A proline at the start of a helix lies at the heart of this site on uncharacterized phycocyanin operon protein Z from Pseudanabaena tenuis, with the framework and CDR2 of a nanobody gathered around it.

Target sequence: MSIETFFQQLKHPNPNVRNQGMWGIADNYDAEVINRLMALLDEEDTTYRRAAVKTLGAIGHASVTPLVAALLNSDNMTVRSSAAKALAQVVICHPDEPLSEEGVQGLKAALQDPNPVVNIASVMAMGEIGAPVVHLLIEALQTTENPALAVSLVNAIASTGDSRGIDVLQAIINDEAADSYVRETATSAISRLEMVAGFKRN

Starting nanobody: QVQLQESGGGLVQPGGSLRLSCAASGFISDDDIFSWVRQAPGEGREWVSSIFVIGGFKYYADSVKGRFTIARDNVKNTLYLLMDSLKSDDTAVYYCARFNEPEDELSWGQGTQVTVSS

Predicted starting complex, target first:
Amino acid sequence: MSIETFFQQLKHPNPNVRNQGMWGIADNYDAEVINRLMALLDEEDTTYRRAAVKTLGAIGHASVTPLVAALLNSDNMTVRSSAAKALAQVVICHPDEPLSEEGVQGLKAALQDPNPVVNIASVMAMGEIGAPVVHLLIEALQTTENPALAVSLVNAIASTGDSRGIDVLQAIINDEAADSYVRETATSAISRLEMVAGFKRN
Amino acid sequence: QVQLQESGGGLVQPGGSLRLSCAASGFISDDDIFSWVRQAPGEGREWVSSIFVIGGFKYYADSVKGRFTIARDNVKNTLYLLMDSLKSDDTAVYYCARFNEPEDELSWGQGTQVTVSS
Repeated sequence: MSIETFFQQLKHPNPNVRNQGMWGIADNYDAEVINRLMALLDEEDTTYRRAAVKTLGAIGHASVTPLVAALLNSDNMTVRSSAAKALAQVVICHPDEPLSEEGVQGLKAALQDPNPVVNIASVMAMGEIGAPVVHLLIEALQTTENPALAVSLVNAIASTGDSRGIDVLQAIINDEAADSYVRETATSAISRLEMVAGFKRN
Repeated sequence: QVQLQESGGGLVQPGGSLRLSCAASGFISDDDIFSWVRQAPGEGREWVSSIFVIGGFKYYADSVKGRFTIARDNVKNTLYLLMDSLKSDDTAVYYCARFNEPEDELSWGQGTQVTVSS
């Protein structure tokens, strides 16, 4: 199959066909293919945009440098948000290869993006990466004064299932100066984190 | 799909004020983030402001802090941008956007032209 056929498959309503296109591209990419996928990070068709994001992940660590550049330097908030999600997909698709320091530092820097669409996407990406970056989520939660970011960090820490999050969530619950919605979210999240951490131990 | 329709743009002198509206129809989720995004001629889309459906948290780009105010009427599902102390740099097409992060869904309005003539 041609590379153009694989790109057409990324638009297909059947997810099995999209997956075939994704791996077809990942096995047959060059720099022009990566640039073409990067141009899809603000594609209005959600199916096509998400497929391109997953395909950059399937390509793997060759995507990291252009993704970090887009995450930190693009003026387009949708491109920045999509780049964060694609960095998570690199790790998800290649679990035996840790995300490079460049990738980790890019996601960490994007937590400070003033646009909540972007900083939440970075938080969610780090939550999907999980245990390798949970210490960064905890550090951000302990230092942020932004209540929406704090809510997202609480939920991302819970989704990691990593028990290192328990103490920080408990501290927020007990902090009467903290935003009431953040405290309420932490109360719900600590139960979820303990449940997920219990499944991982078993 | 959520449908978005902006209104309230126009021509204004520097230092003037405008109020933009964005009527939203369709299913609105607690996870939605509504944003104003603008695009000046020959430039990319610049994020201006966002408001969360749940919690009502409001965020502004540095370029508009203290001059612009985002608000949302929960009953009418209408998003507002109150623009004060307008500058020529604010000239752009202003878009309303709805983003649902869990589903990665993005909806845009048609845009409304704001022109600050100096």

That proline is the target's P116, met by binder residues W47, S50, F52 and Y59. The acidic CDR3 reaches toward the target's basic R49, R50 and K85. Numbering runs sequentially along each chain, without an antibody scheme.

Every complex here is a computed model, and every outcome a prediction rather than a measurement. Each mutant of the nanobody is built from, and compared with, the best design so far, called the incumbent.

## Mutant 1: F57->Y and E101->V

In CDR2, F57 rests against the target's P147, A148 and Y181. In CDR3, E101 forms a salt bridge with target K85 and touches M124.

Predicted affinity is far higher, and this mutant becomes the incumbent. Y57 keeps P147 and A148 and hydrogen-bonds to target D179. V101 nestles among target V117, I120, A121 and M124, while its backbone bonds to K85. Valine probably suits this nonpolar patch better than a charged glutamate, but either mutation could account for the gain.

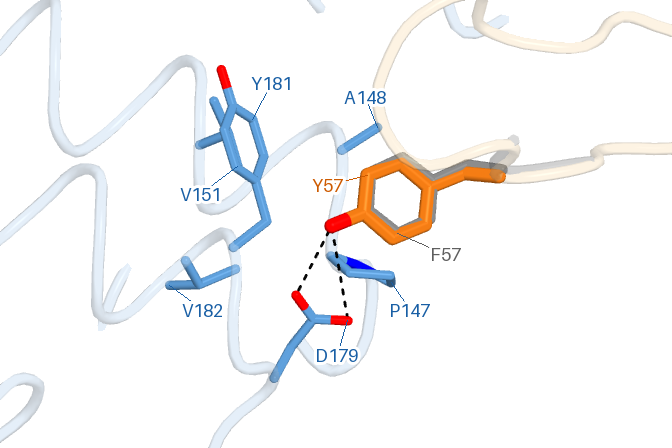
F57->Y, with the old side chain gray, the new one orange, and target residues including P147, A148 and D179 blue. Each close-up shows one of several predicted models, with close polar atoms joined by dashes; a bond that most other predictions lack is treated as absent in the text.

## Mutant 2: F52->L

The CDR2 ring of F52 contacts the target's P116, I120 and A148.

Leucine is predicted to boost binding and is carried forward. It retains P116 and A148 but gives up I120, and binder I33 now reaches P116. A smaller hydrophobic side chain may let the binder settle more comfortably around the proline.

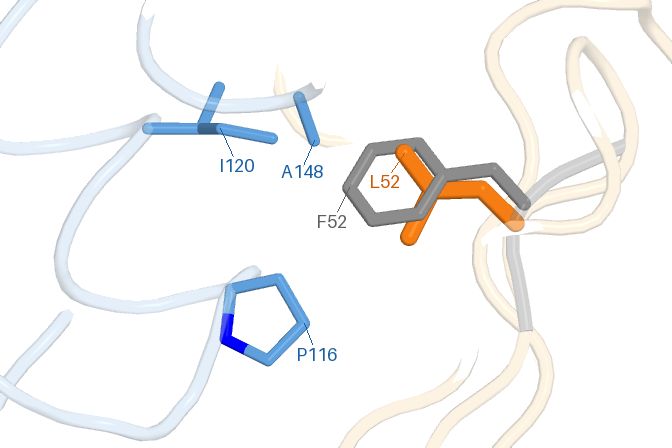
F52->L beside target P116, I120 and A148.

## Mutant 3: F99->N

F99, in CDR3, leans on the target's V117.

The mutation is predicted to be tolerated, with no gain, so the incumbent stays. Asparagine still meets V117, suggesting that an aromatic ring is optional here. The hydrogen bond from binder Y57 to target D179 disappears without evident cost.

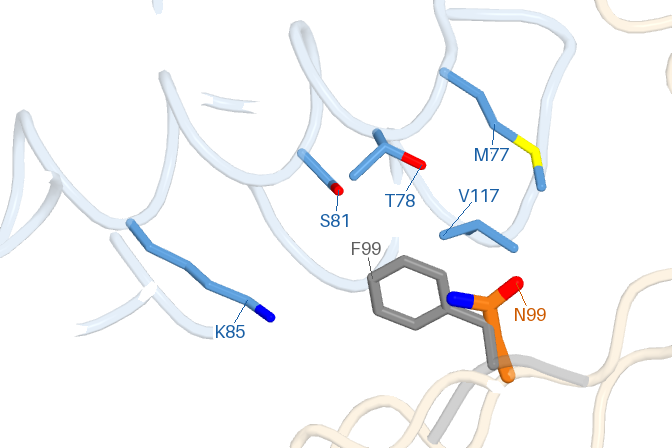
F99->N with target M77, T78 and V117.

## Mutant 4: Y59->I and F99->M

Y59 in CDR2 lies against target P116, N146 and A148, hydrogen-bonding to N146 and the A148 backbone. Binder F99 touches target V117.

This pair comes out behind in the prediction and is dropped. M99 keeps V117, whereas I59 holds only P116. Isoleucine, which branches close to the backbone, may fit poorly here, although its effect cannot be separated from the methionine's.

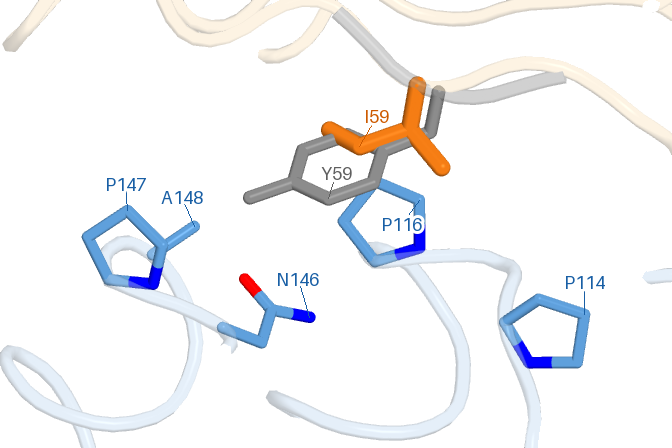
Y59->I near target P116, N146 and A148.

## Mutant 5: F99->L and D104->S

Both positions belong to CDR3. F99 contacts target V117, while D104 forms salt bridges with target R49 and K85 and lies against R50.

Predicted affinity decreases sharply, and neither mutation is kept. L99 still touches V117, and S104 preserves a backbone hydrogen bond to R49, but the salt bridges are gone. Since position 99 has already accepted asparagine, the missing negative charge is the likelier cause.

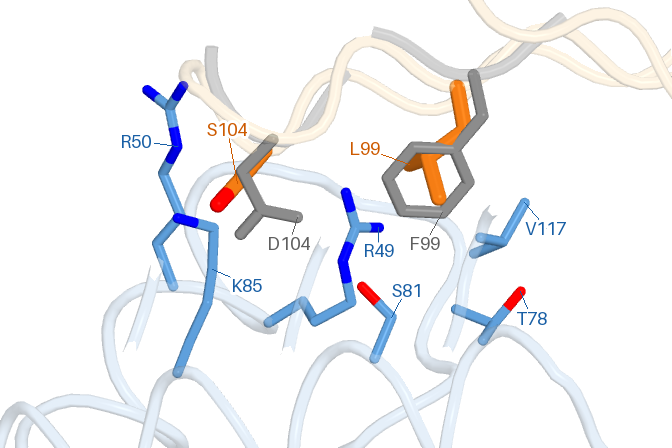
D104->S and F99->L with target R49, R50, K85 and V117.

## Mutant 6: Y57->M

The incumbent's Y57 covers target P147 and A148 and hydrogen-bonds to D179.

Methionine is predicted to be severely damaging, so tyrosine remains. M57 loses those contacts and only grazes target N146, while neighboring binder Y59 loosens against that same residue. A flexible chain apparently cannot replace the flat ring, whose packing may matter more than its hydrogen bond, given mutant 3.

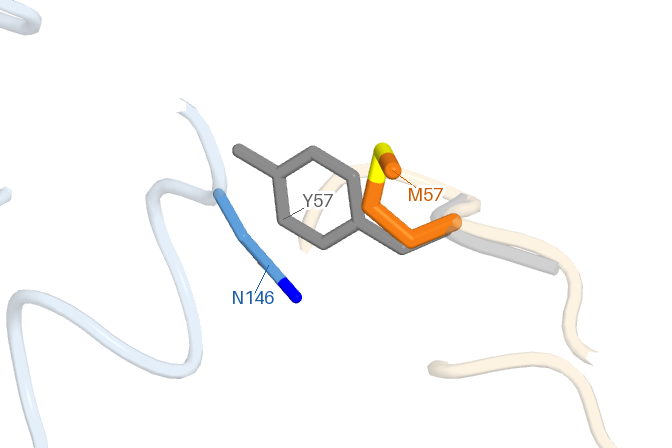
Y57->M near target N146, with the old binder laid onto the new pose.

## Mutant 7: L52->V and P102->A

L52 sits against target P116 and A148, and P102 in CDR3 meets target M124.

Predicted affinity is essentially unchanged, and the incumbent stands. V52 keeps only P116, and A102 scarcely reaches M124. The trimmed contacts seem to contribute little, unless the mutations offset each other.

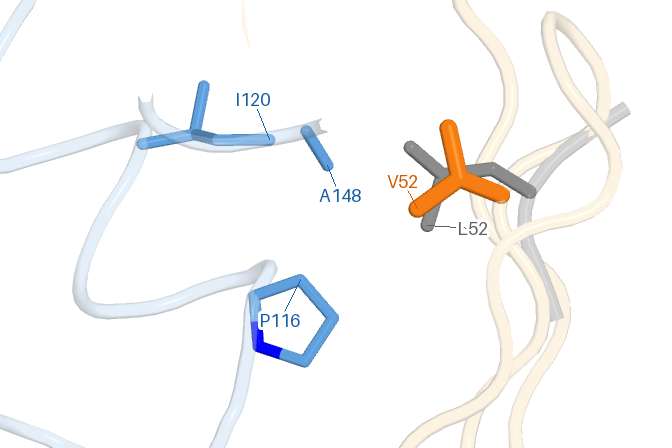
L52->V beside target P116, I120 and A148.

## Mutant 8: E105->D

E105 in CDR3 only skims the target's T46, R49 and R50.

The shorter acid comes out level in the prediction and is not adopted. D105 makes only faint contact with T46 and R49. Keeping the charge at such a peripheral position probably leaves the target facing much the same surface.

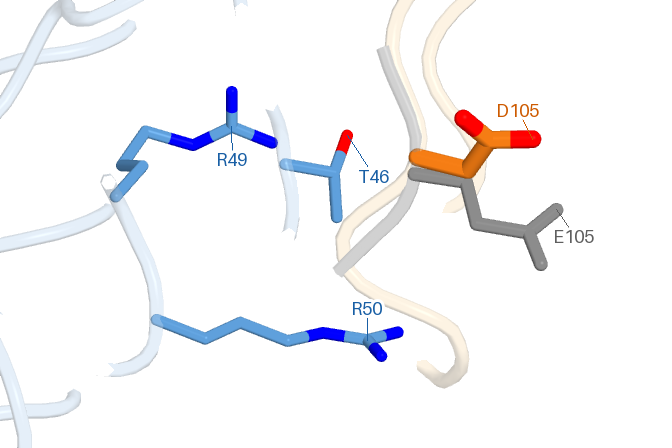
E105->D near target T46, R49 and R50.

## Mutant 9: D104->W

The carboxylate of binder D104 pairs with target R49 and K85, alongside R50.

Tryptophan is predicted to diminish binding, so aspartate stays. W104 spreads across target R49, T78, S81, S82 and K85 and hydrogen-bonds to S82. The broader contact apparently fails to repay the lost salt bridges: among basic residues, charge can count for more than bulk.

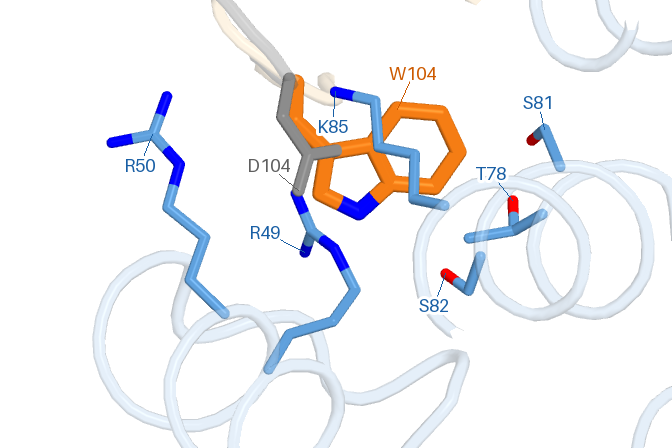
D104->W among target R49, T78, S81, S82 and K85.

## Mutant 10: Y59->F and E105->Y

Y59 hydrogen-bonds to target N146 and the A148 backbone, while E105 lies at the fringe of target T46, R49 and R50.

Together the mutations are predicted to be tolerated, without displacing the incumbent. F59 loses the hydrogen bonds but still covers target P116, N146 and A148, and Y105 remains marginal. The hydroxyl at position 59 therefore looks dispensable.

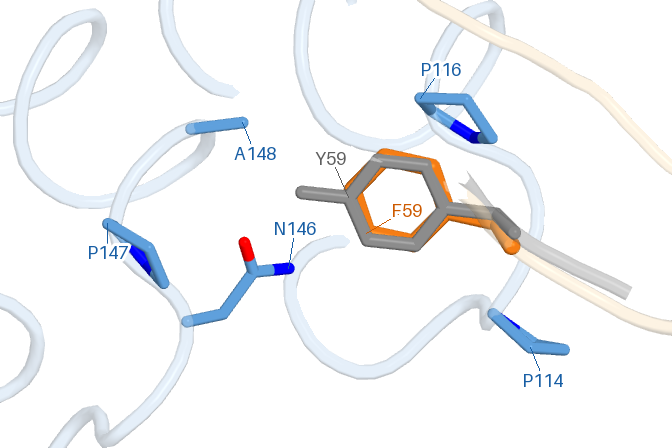
Y59->F with target P116, N146 and A148.

## Mutant 11: L106->E

L106, near the end of CDR3, rests on the target's T78.

Predicted affinity increases, making this the new incumbent. E106 contacts target T46 and forms a salt bridge with R49, while binder D104 now pairs with R50 and K85. Although some CDR3 backbone hydrogen bonds are lost, the added acid probably complements the basic patch more fully.

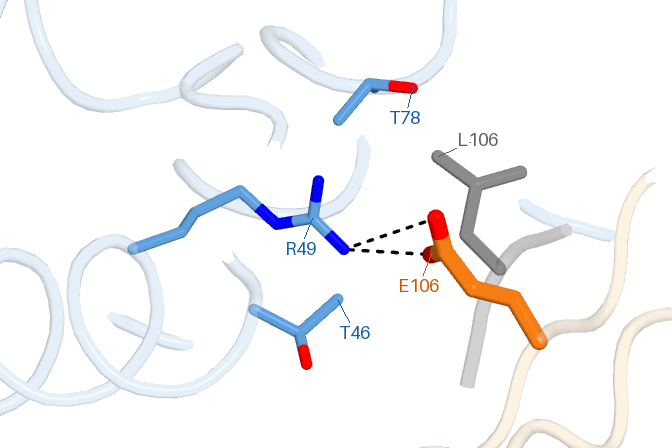
L106->E beside target T46, R49 and T78.

## Mutant 12: Y59->L

The ring of binder Y59 spans target P116, N146 and A148, supported by its hydrogen bonds.

Predicted affinity holds steady, and tyrosine is retained. L59 touches only P116, while binder Y57 gains target V151. Even the ring seems optional, so the setback in mutant 4 may reflect isoleucine's shape or the accompanying methionine.

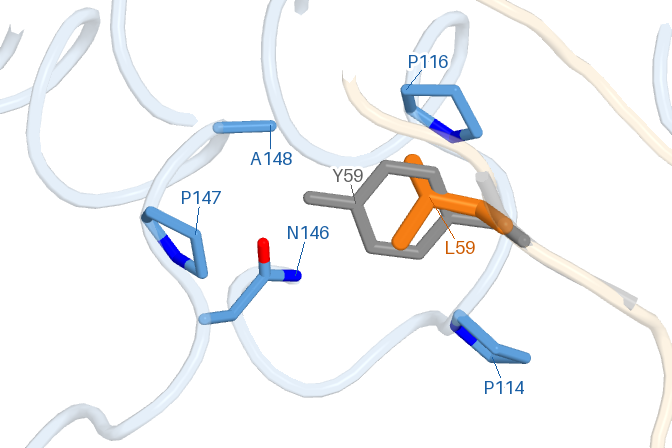
Y59->L near target P116, N146 and A148.

## Mutant 13: I33->V and L52->V

I33 in CDR1 contacts target P116 and V117, and L52 contacts target P116 and A148.

The pair comes out neither ahead nor behind in the prediction and is set aside. V33 keeps only V117, whereas V52 retains leucine's partners. Slightly smaller hydrophobic residues appear sufficient around the proline.

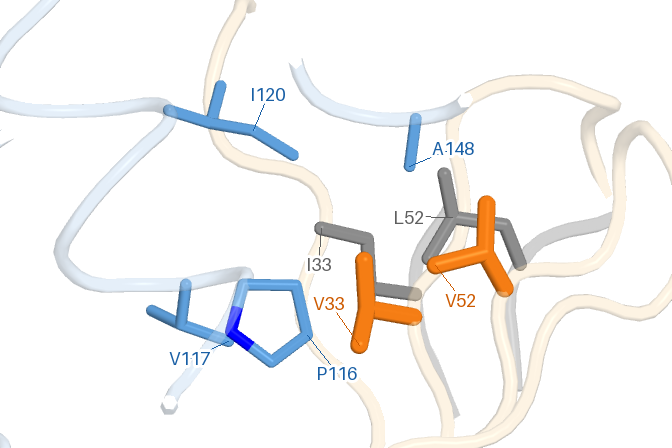
I33->V and L52->V with target P116, V117, I120 and A148.

## Mutant 14: P102->I

Binder P102 lies against the target's M124.

Isoleucine is predicted to be neutral, leaving the incumbent in place. I102 merely brushes M124. As with alanine earlier, this suggests that neither that contact nor proline's rigidity is essential.

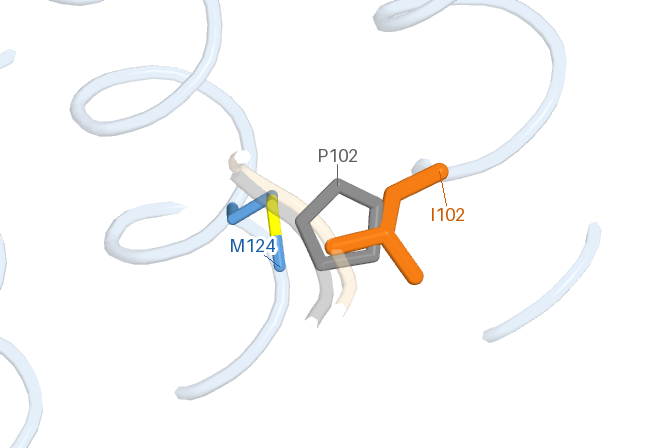
P102->I next to target M124.

## Mutant 15: F99->W and D104->Y

In this incumbent, F99 touches target M77 and V117, and D104 forms salt bridges with target R50 and K85.

Predicted affinity is lower, and the pair is discarded. W99 meets target T78 and V117. Y104 contacts target R50, V53 and S82 and hydrogen-bonds to S82, but makes no salt bridge. Binder E105 picks one up with R50, apparently without compensating. Lost charge at position 104 again fits the result, though the tryptophan may contribute.

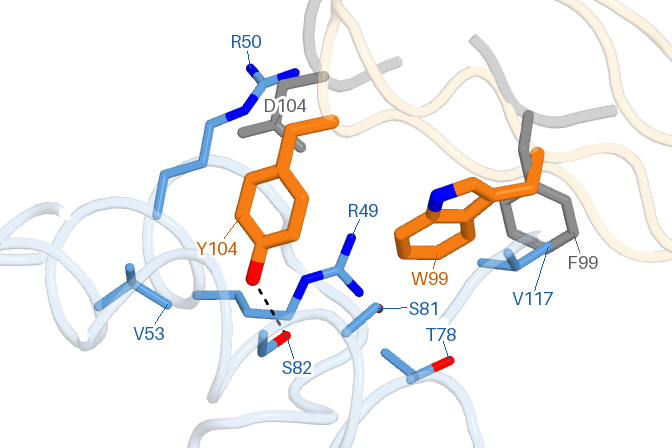
D104->Y and F99->W with target R50, V53, T78, S82 and V117.

## What the predictions favor

The best design overall carries F52->L, F57->Y, E101->V and L106->E. Its predicted affinity is far higher than the starting nanobody's, and its interface is modeled with confidence.

Final nanobody: QVQLQESGGGLVQPGGSLRLSCAASGFISDDDIFSWVRQAPGEGREWVSSILVIGGYKYYADSVKGRFTIARDNVKNTLYLLMDSLKSDDTAVYYCARFNVPEDEESWGQGTQVTVSS

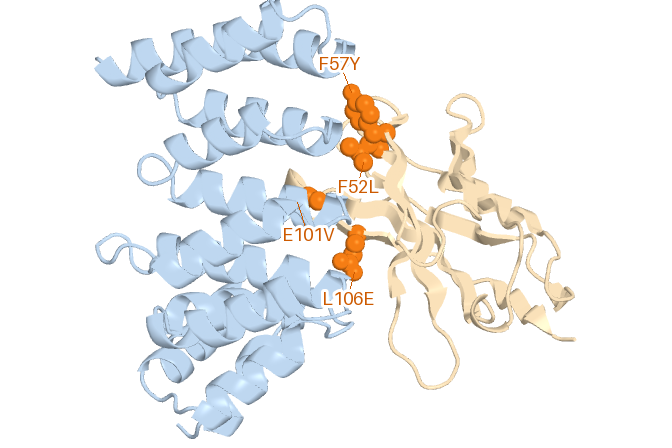
The whole final complex, with the target pale blue, the binder pale orange, and side chains that differ from the start as orange spheres.

Against the target's R49, R50 and K85, the predictions favor acids at binder positions 104 and 106. Against target P147, A148 and D179, they favor tyrosine at 57. Around target P116, a modest aliphatic residue at 52 is preferred to phenylalanine. Valine at 101 appears to suit the nonpolar helix face from target V117 to M124, although it is never tested alone.

Binder positions 33, 59, 99, 102 and 105 each accept some change, though I59 combined with M99 is predicted to be damaging. The main things to avoid are replacing the ring at 57 with a flexible chain and trading the charge at 104 for a neutral residue, whether small or large.